# Stepwise edits to a nanobody against a copper-binding protein

The target is a four-helix bundle copper-binding protein from Bacillaceae.

Target sequence: MAIERDKNIIELCISCKDMCADWLEEHNIKSPLQASNDCEKLMLECYDICSYTITALQRETPFAKEICQLCELICESCGNECTSSDSTQTQKCADLCYEVAESCRIRLF

Starting nanobody, numbered sequentially rather than by an antibody scheme: EVQLVESGGGLVQAGGSLRLSCVASGITSLKGANAWYRQPPGNERDWVATIFTTSTKYADSVKGRFTVSRDNAKNTLYLQMNSLEPEDTATYYCWDWRNRIWGQGTLVTVSS

Co-folded model of the target and the binder:
């Protein structure tokens, strides 16, 4: 079972995964071939890494450090790429990606 | 080149207030997420507060006492620190997620 520190990361990853999924559905993106710009591509990456991080931390993976490093990088990149959008929905997604990245960084301290 | 420079640190008595500034240069504006961290003497760097495009978040230890804000016209991040306690003594750093850079730090010392 996840320890108390990792429960916060898991909860944020769940929220981020769900928001990314909603965003991707609203933009009709179901596969990498449909993603036409960097924000769309990174939203897919963020969805995937959050999904993996949830299950990996719930299993108490021996690779938690490496997974959190990658999750931080991908979610930070998604935030960076999508934060300049005029869309409030996209800005909220970018902000949540930053929150995930920050929770991963704090774990790695 | 992008740089962050913190200022406003100093010595203050418990119960006092300070306002920290972090000025960004080499870019046209701060965007995305910006954060304040602090490093108490002899300890690891701790997260303090983050301002996002649509919201703000605070560490439990500073909630209600500290306020983070951003002035886009001045390209500056602020941390208003009220009701300071000796445990708030630390070097305070600003962080810009978008450019992946730290500032150099400003020392805050809270005496009893």
């Amino acid at each position: 079972m996840a320890i108390e520190r990792d429960k916060n990361i898991i909860e944020l990853c769940i929220s981020c995964k769900d928001m990314c999924a909603d965003w991707l559905e609203e933009h009709n993106i179901k596969s990498p071939l449909q993603a036409s710009n960097d924000c769309e591509k990174l939203m897919l990456e963020c969805y995937d890494i959050c999904s993996y991080t949830i299950t990996a931390l719930q299993r108490e993976t021996p690779f938690a450090k490496e997974i959190c490093q990658l999750c931080e990088l991908i979610c930070e990149s998604c935030g960076n790429e999508c934060t300049s959008s005029d869309s409030t929905q996209t800005q909220k997604c970018a902000d949540l990606c930053y929150e995930v990245a920050e929770s991963c960084r704090i774990r790695l301290f | 080149e992008v740089q962050l420079v913190e200022s406003g640190g100093g010595l203050v008595q418990a119960g006092g207030s300070l306002r920290l500034s972090c000025v960004a240069s080499g870019i046209t504006s701060l965007k995305g997420a910006n954060a304040w961290y602090r490093q108490p003497p002899g300890n690891e760097r701790d997260w303090v507060a983050t301002i996002f495009t649509t919201s703000t978040k605070y560490a439990d230890s500073v909630k209600g006492r500290f306020t983070v804000s951003r002035d886009n016209a001045k390209n500056t991040l602020y941390l208003q620190m009220n009701s300071l306690e000796p445990e708030d003594t630390a070097t305070y750093y600003c962080w810009d997620w978008r450019n992946r850079i730290w500032g150099q730090g400003t020392l805050v010392t809270v005496s009893s």

All structures and binding effects here are computer predictions, not measurements.

## Step 1

Q: Binder A33 in CDR1 rests on target Y98, and K57 in CDR2 grazes target E99. Characterise the predicted binding outcome of A33L with K57N.

A: Greatly impaired binding, with no reliable pose. Leucine may crowd Y98, but either edit could be responsible.

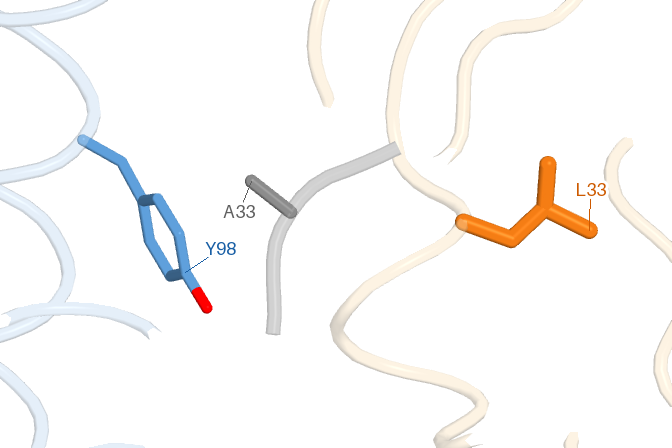
A33L beside target Y98, overlaid on the earlier pose, with the old side chain gray, the new orange and target residues blue. These views use one predicted model apiece and draw its polar contacts as dashes; some don't hold up in repeat predictions, and the text doesn't count them.

## Step 2

Q: Binder F52 in CDR2 contacts target D95, Y98 and E99. W97 in CDR3 covers target E72, E76, Y98, A101, E102 and R105, and its backbone hydrogen-bonds to N80. What's the predicted outcome of F52N with W97D?

A: A large reduction, and the binder cannot be placed confidently. Losing both aromatic rings and putting aspartate among glutamates are plausible causes.

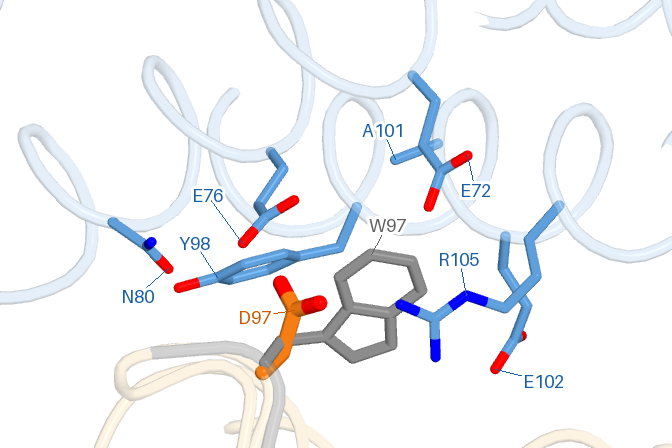
W97D overlaid on the earlier pose, near target E76, Y98 and E102.

## Step 3

Q: In CDR3, binder R98 touches target N80, while R100 forms a salt bridge with target E76 and a hydrogen bond with S77. Tell me whether R98H with R100V is predicted to bind better or worse than the running best.

A: Neither; binding looks about equal, and the starting design stays. H98 still touches N80, while V100 only brushes E76. The salt bridge seems dispensable in this setting.

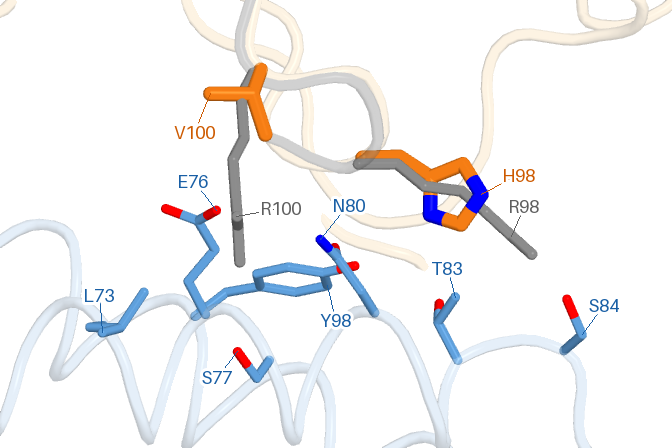
R98H and R100V near target E76, S77 and N80.

## Step 4

Q: Binder T53 in CDR2 hydrogen-bonds to target T83, touches Q91 and bonds to D95 through its backbone. R98 lies against target N80. Characterise the predicted outcome of T53S with R98K.

A: Improved binding, and both edits carry forward. S53 keeps the hydrogen bonds but leaves Q91, K98 adds hydrogen bonds with N80, and binder K57 gains a salt bridge to target E99. These polar contacts may explain the gain, though neither edit is isolated.

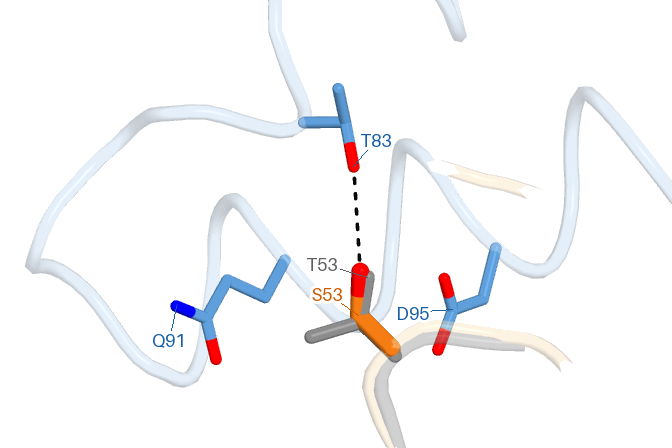
T53S among target T83, Q91 and D95.

## Step 5

Q: Binder S53 bonds to target T83 and D95. What's the predicted outcome of S53Y?

A: A large reduction, with no dependable pose. A site that accommodates serine or threonine probably lacks room for a ring.

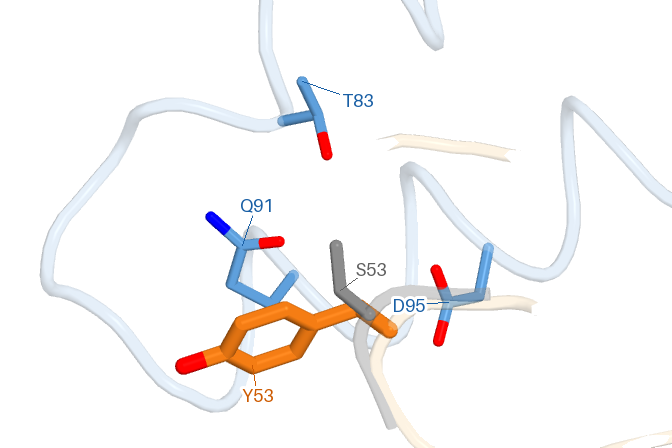
S53Y with target T83, Q91 and D95.

## Step 6

Q: Binder K57 and R100 form salt bridges with target E99 and E76, respectively. Tell me whether K57R with R100N is predicted to bind better or worse than the running best.

A: Far worse. R57 keeps its bridge, N100 only hydrogen-bonds to E76, and binder framework residue Y37 loses target R105. Since step 3 tolerates losing R100, the missing charge does not readily explain this drop.

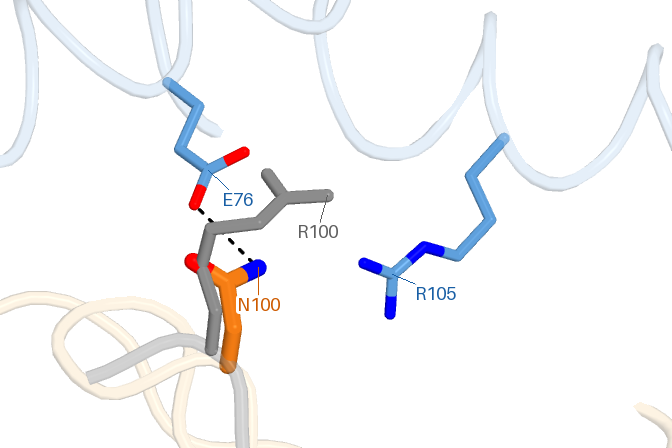
R100N near target E76 and R105.

## Step 7

Q: Binder G32 in CDR1 skims target T83 and Y98, and F52 sits against target D95, Y98 and E99. Characterise the predicted outcome of G32D with F52Y.

A: Impaired binding. D32 touches T83, Y52 keeps the ring's contacts, and both Y52 and binder Y37 hydrogen-bond to target E102. However, K57 loses its salt bridge. Adding an acid near an acidic surface may outweigh the new bonds.

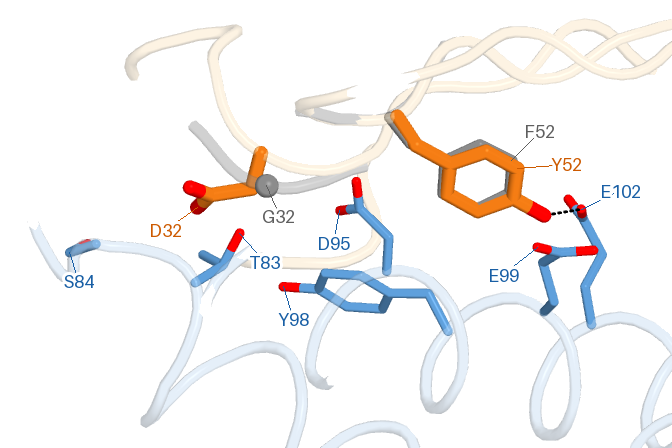
F52Y and G32D near target T83, Y98 and E102.

## Step 8

Q: Binder W95 in CDR3 leans on target R105. What's the predicted outcome of W95Y?

A: An improvement, and the edit joins the running best. Y95 keeps that contact and hydrogen-bonds to target E76 and R105, although K57 loses its salt bridge. Tyrosine probably suits the spot because its hydroxyl can both donate and accept hydrogen bonds.

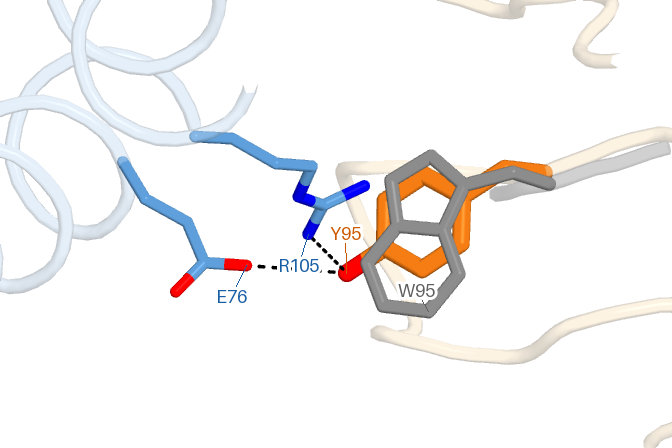
W95Y beside target E76 and R105.

## Step 9

Q: Binder W97 spans the target patch around E76, Y98 and R105, and K98 hydrogen-bonds to target N80. Tell me whether W97R with K98R is predicted to bind better or worse than the running best.

A: Far worse. R97 forms salt bridges with target E72 and E76 but sits close to the positive R105, which binder Y37 and Y95 stop contacting. R98 loses the bond to N80's backbone. Charge repulsion may be disrupting the site.

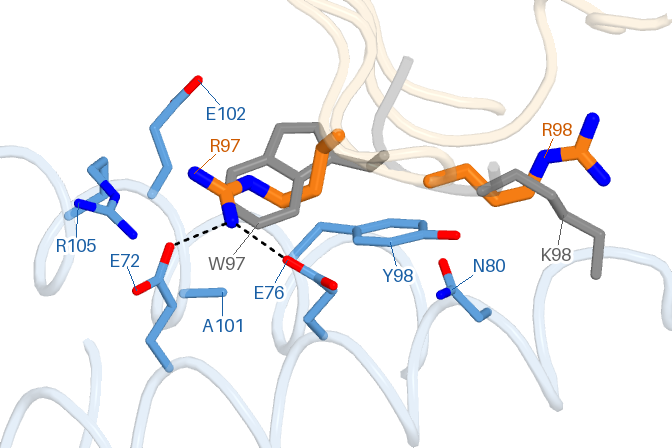
W97R and K98R near target E72, E76, N80 and R105.

## Step 10

Q: Binder T54 in CDR2 touches target K92 and hydrogen-bonds to D95 through side chain and backbone. W97 covers the patch beside target R105. Characterise the predicted outcome of T54Y with W97K.

A: Greatly impaired binding, with no trustworthy pose. Tyrosine may disturb the bonds to D95 and lysine may repel R105, but the effects cannot be separated.

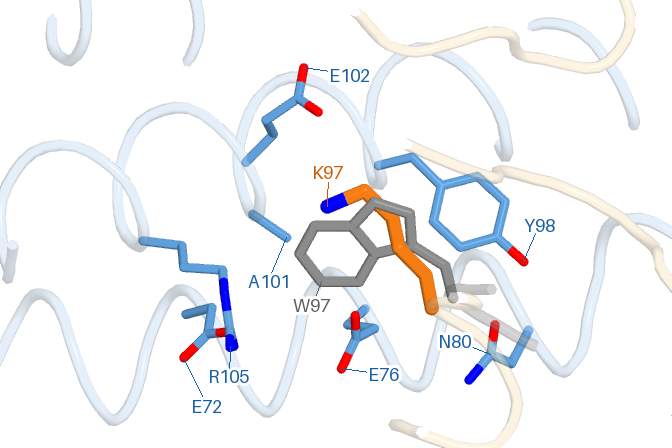
W97K with target E76, Y98 and R105.

## Step 11

Q: Binder A33 contacts target Y98. What's the predicted outcome of A33S?

A: A large reduction. S33 still touches Y98, while binder T54 loses target K92. A hydroxyl may be costly against this ring, though the contacts hardly explain so large a fall.

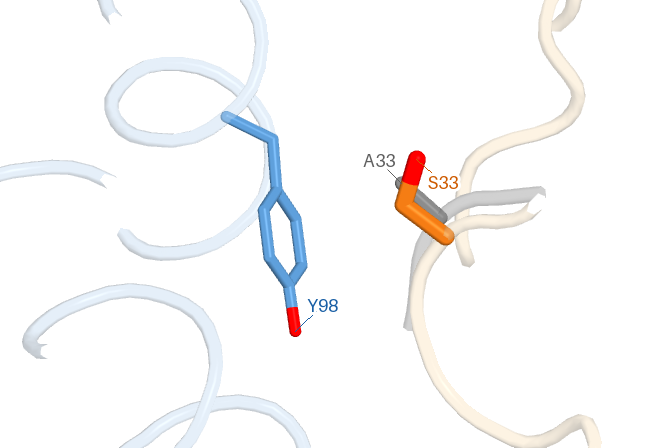
A33S against target Y98.

## Step 12

Q: Binder S53 bonds to target T83 and D95, and Y95 to target E76 and R105. Tell me whether S53T with Y95W is predicted to bind better or worse than the running best.

A: Worse. T53 regains target Q91, but W95 touches R105 without tyrosine's hydrogen bonds. This agrees with step 8, though the share due to position 53 is unknown.

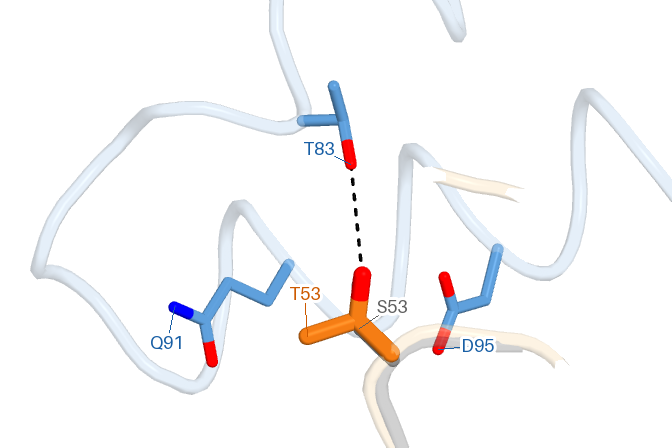
S53T among target T83, Q91 and D95.

## Step 13

Q: Binder K57 touches target E99, and R100 engages target E76 and S77. Characterise the predicted outcome of K57Y with R100V.

A: Greatly impaired binding, and no convincing pose emerges. R100V is tolerated in step 3, so suspicion falls on K57Y, although the surrounding design has changed.

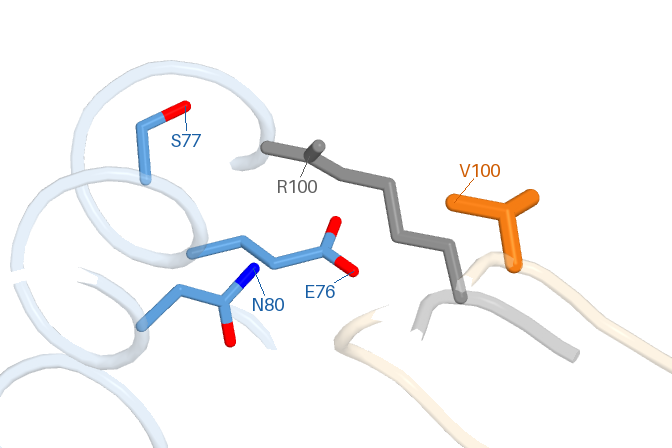
R100V with target E76, S77 and N80.

## Step 14

Q: Binder A33 rests on target Y98, and S55 in CDR2 just reaches target D95. What's the predicted outcome of A33T with S55F?

A: A reduction. T33 stays on Y98, F55 contacts target D95 and E99, and K57 regains its salt bridge, but T54 loses K92. As in step 11, a hydroxyl at 33 may be unfavorable, though F55 could contribute.

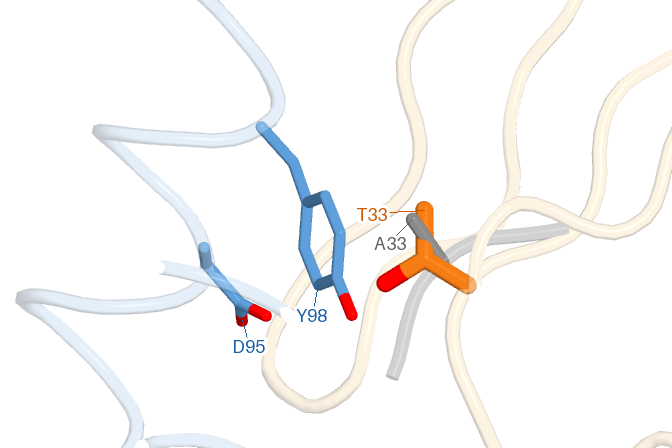
A33T near target D95 and Y98.

## Step 15

Q: Binder K57 lies against target E99. Tell me whether K57G is predicted to bind better or worse than the running best.

A: Worse. G57 makes no stable target contact. Lysine's reach toward E99 appears useful even without a salt bridge, and glycine may also loosen the backbone.

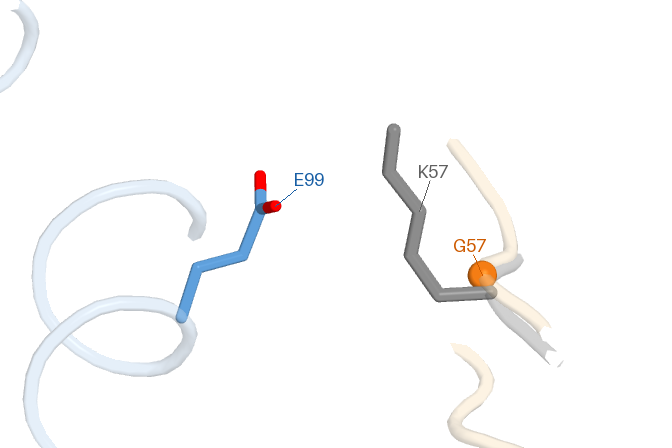
K57G near target E99.

## Step 16

Q: Binder W97 lies across target E72, E76, Y98, A101, E102 and R105. Characterise the predicted outcome of W97R alone.

A: Greatly impaired binding. R97 again pairs with E72 and E76 while approaching R105. Binder Y37 and Y95 no longer pack against R105, and K98 loses its bond to target N80's backbone. This edit is enough to account for step 9, probably through repulsion.

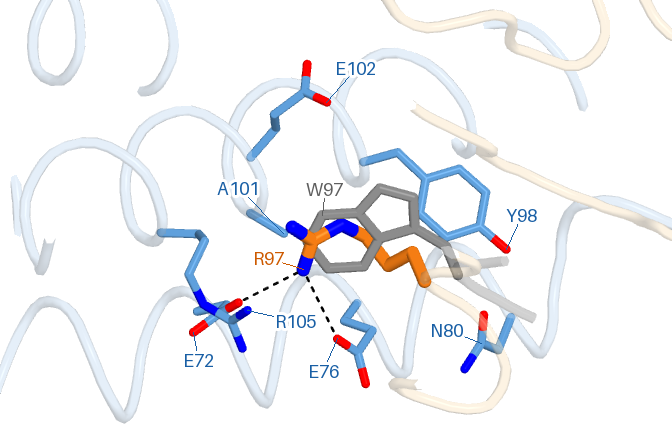
W97R near target E72, E76 and R105.

## Step 17

Q: Binder F52 contacts target D95, Y98 and E99, and W97 covers its broad patch while bonding to target N80. What's the predicted outcome of F52L with W97A?

A: An improvement, and both edits are kept. L52 retains phenylalanine's partners, and A97 keeps E76, Y98 and the backbone bond to N80. Binder Y95 now packs against E76, R100 gains a salt bridge to target E72, and framework W102 meets target F109, while Y37, T54 and R100 each give up some packing. A small, neutral residue at 97 may let its neighbors settle closer, but neither edit is tested alone.

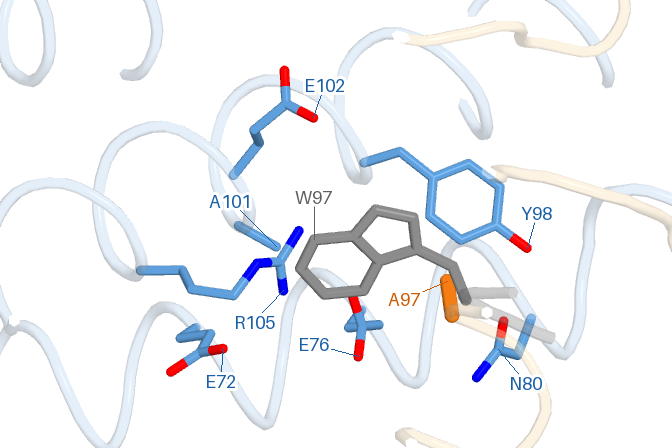
W97A near target E76, N80 and Y98.

## The final design

The best design carries F52L, T53S, W95Y, W97A and R98K. It is predicted to bind far better than the start, with a confidently modelled interface.

Final sequence: EVQLVESGGGLVQAGGSLRLSCVASGITSLKGANAWYRQPPGNERDWVATILSTSTKYADSVKGRFTVSRDNAKNTLYLQMNSLEPEDTATYYCYDAKNRIWGQGTLVTVSS

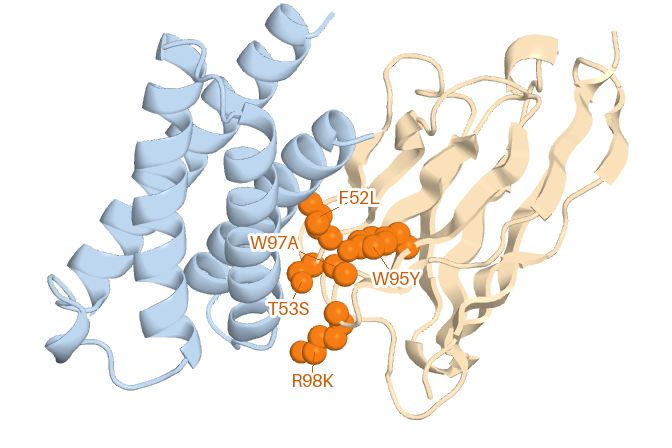
The final complex, with the target pale blue, the binder pale orange and changed side chains as orange spheres.

## What this target wants

The predictions favor small, nonpolar contacts on target Y98: alanine at binder 33, and leucine at 52 together with alanine at 97. They favor small hydroxyl side chains at binder 53 and 54, bonding to target T83 and D95, and tyrosine at 95, linking target E76 and R105.

The best design also places K57 near target E99, K98 on N80 and R100 against E72 and E76, though R100 is sometimes replaceable. Binder W47 and T50 hydrogen-bond to target E102, and Y37, R45 and W102 meet target F109, but these positions are untested.

The predictions disfavor a bulky ring at 53, replacing A33 or K57, and charge at 97, most clearly arginine. New salt bridges alone do not ensure better predicted binding, especially when they bring a positive charge close to target R105.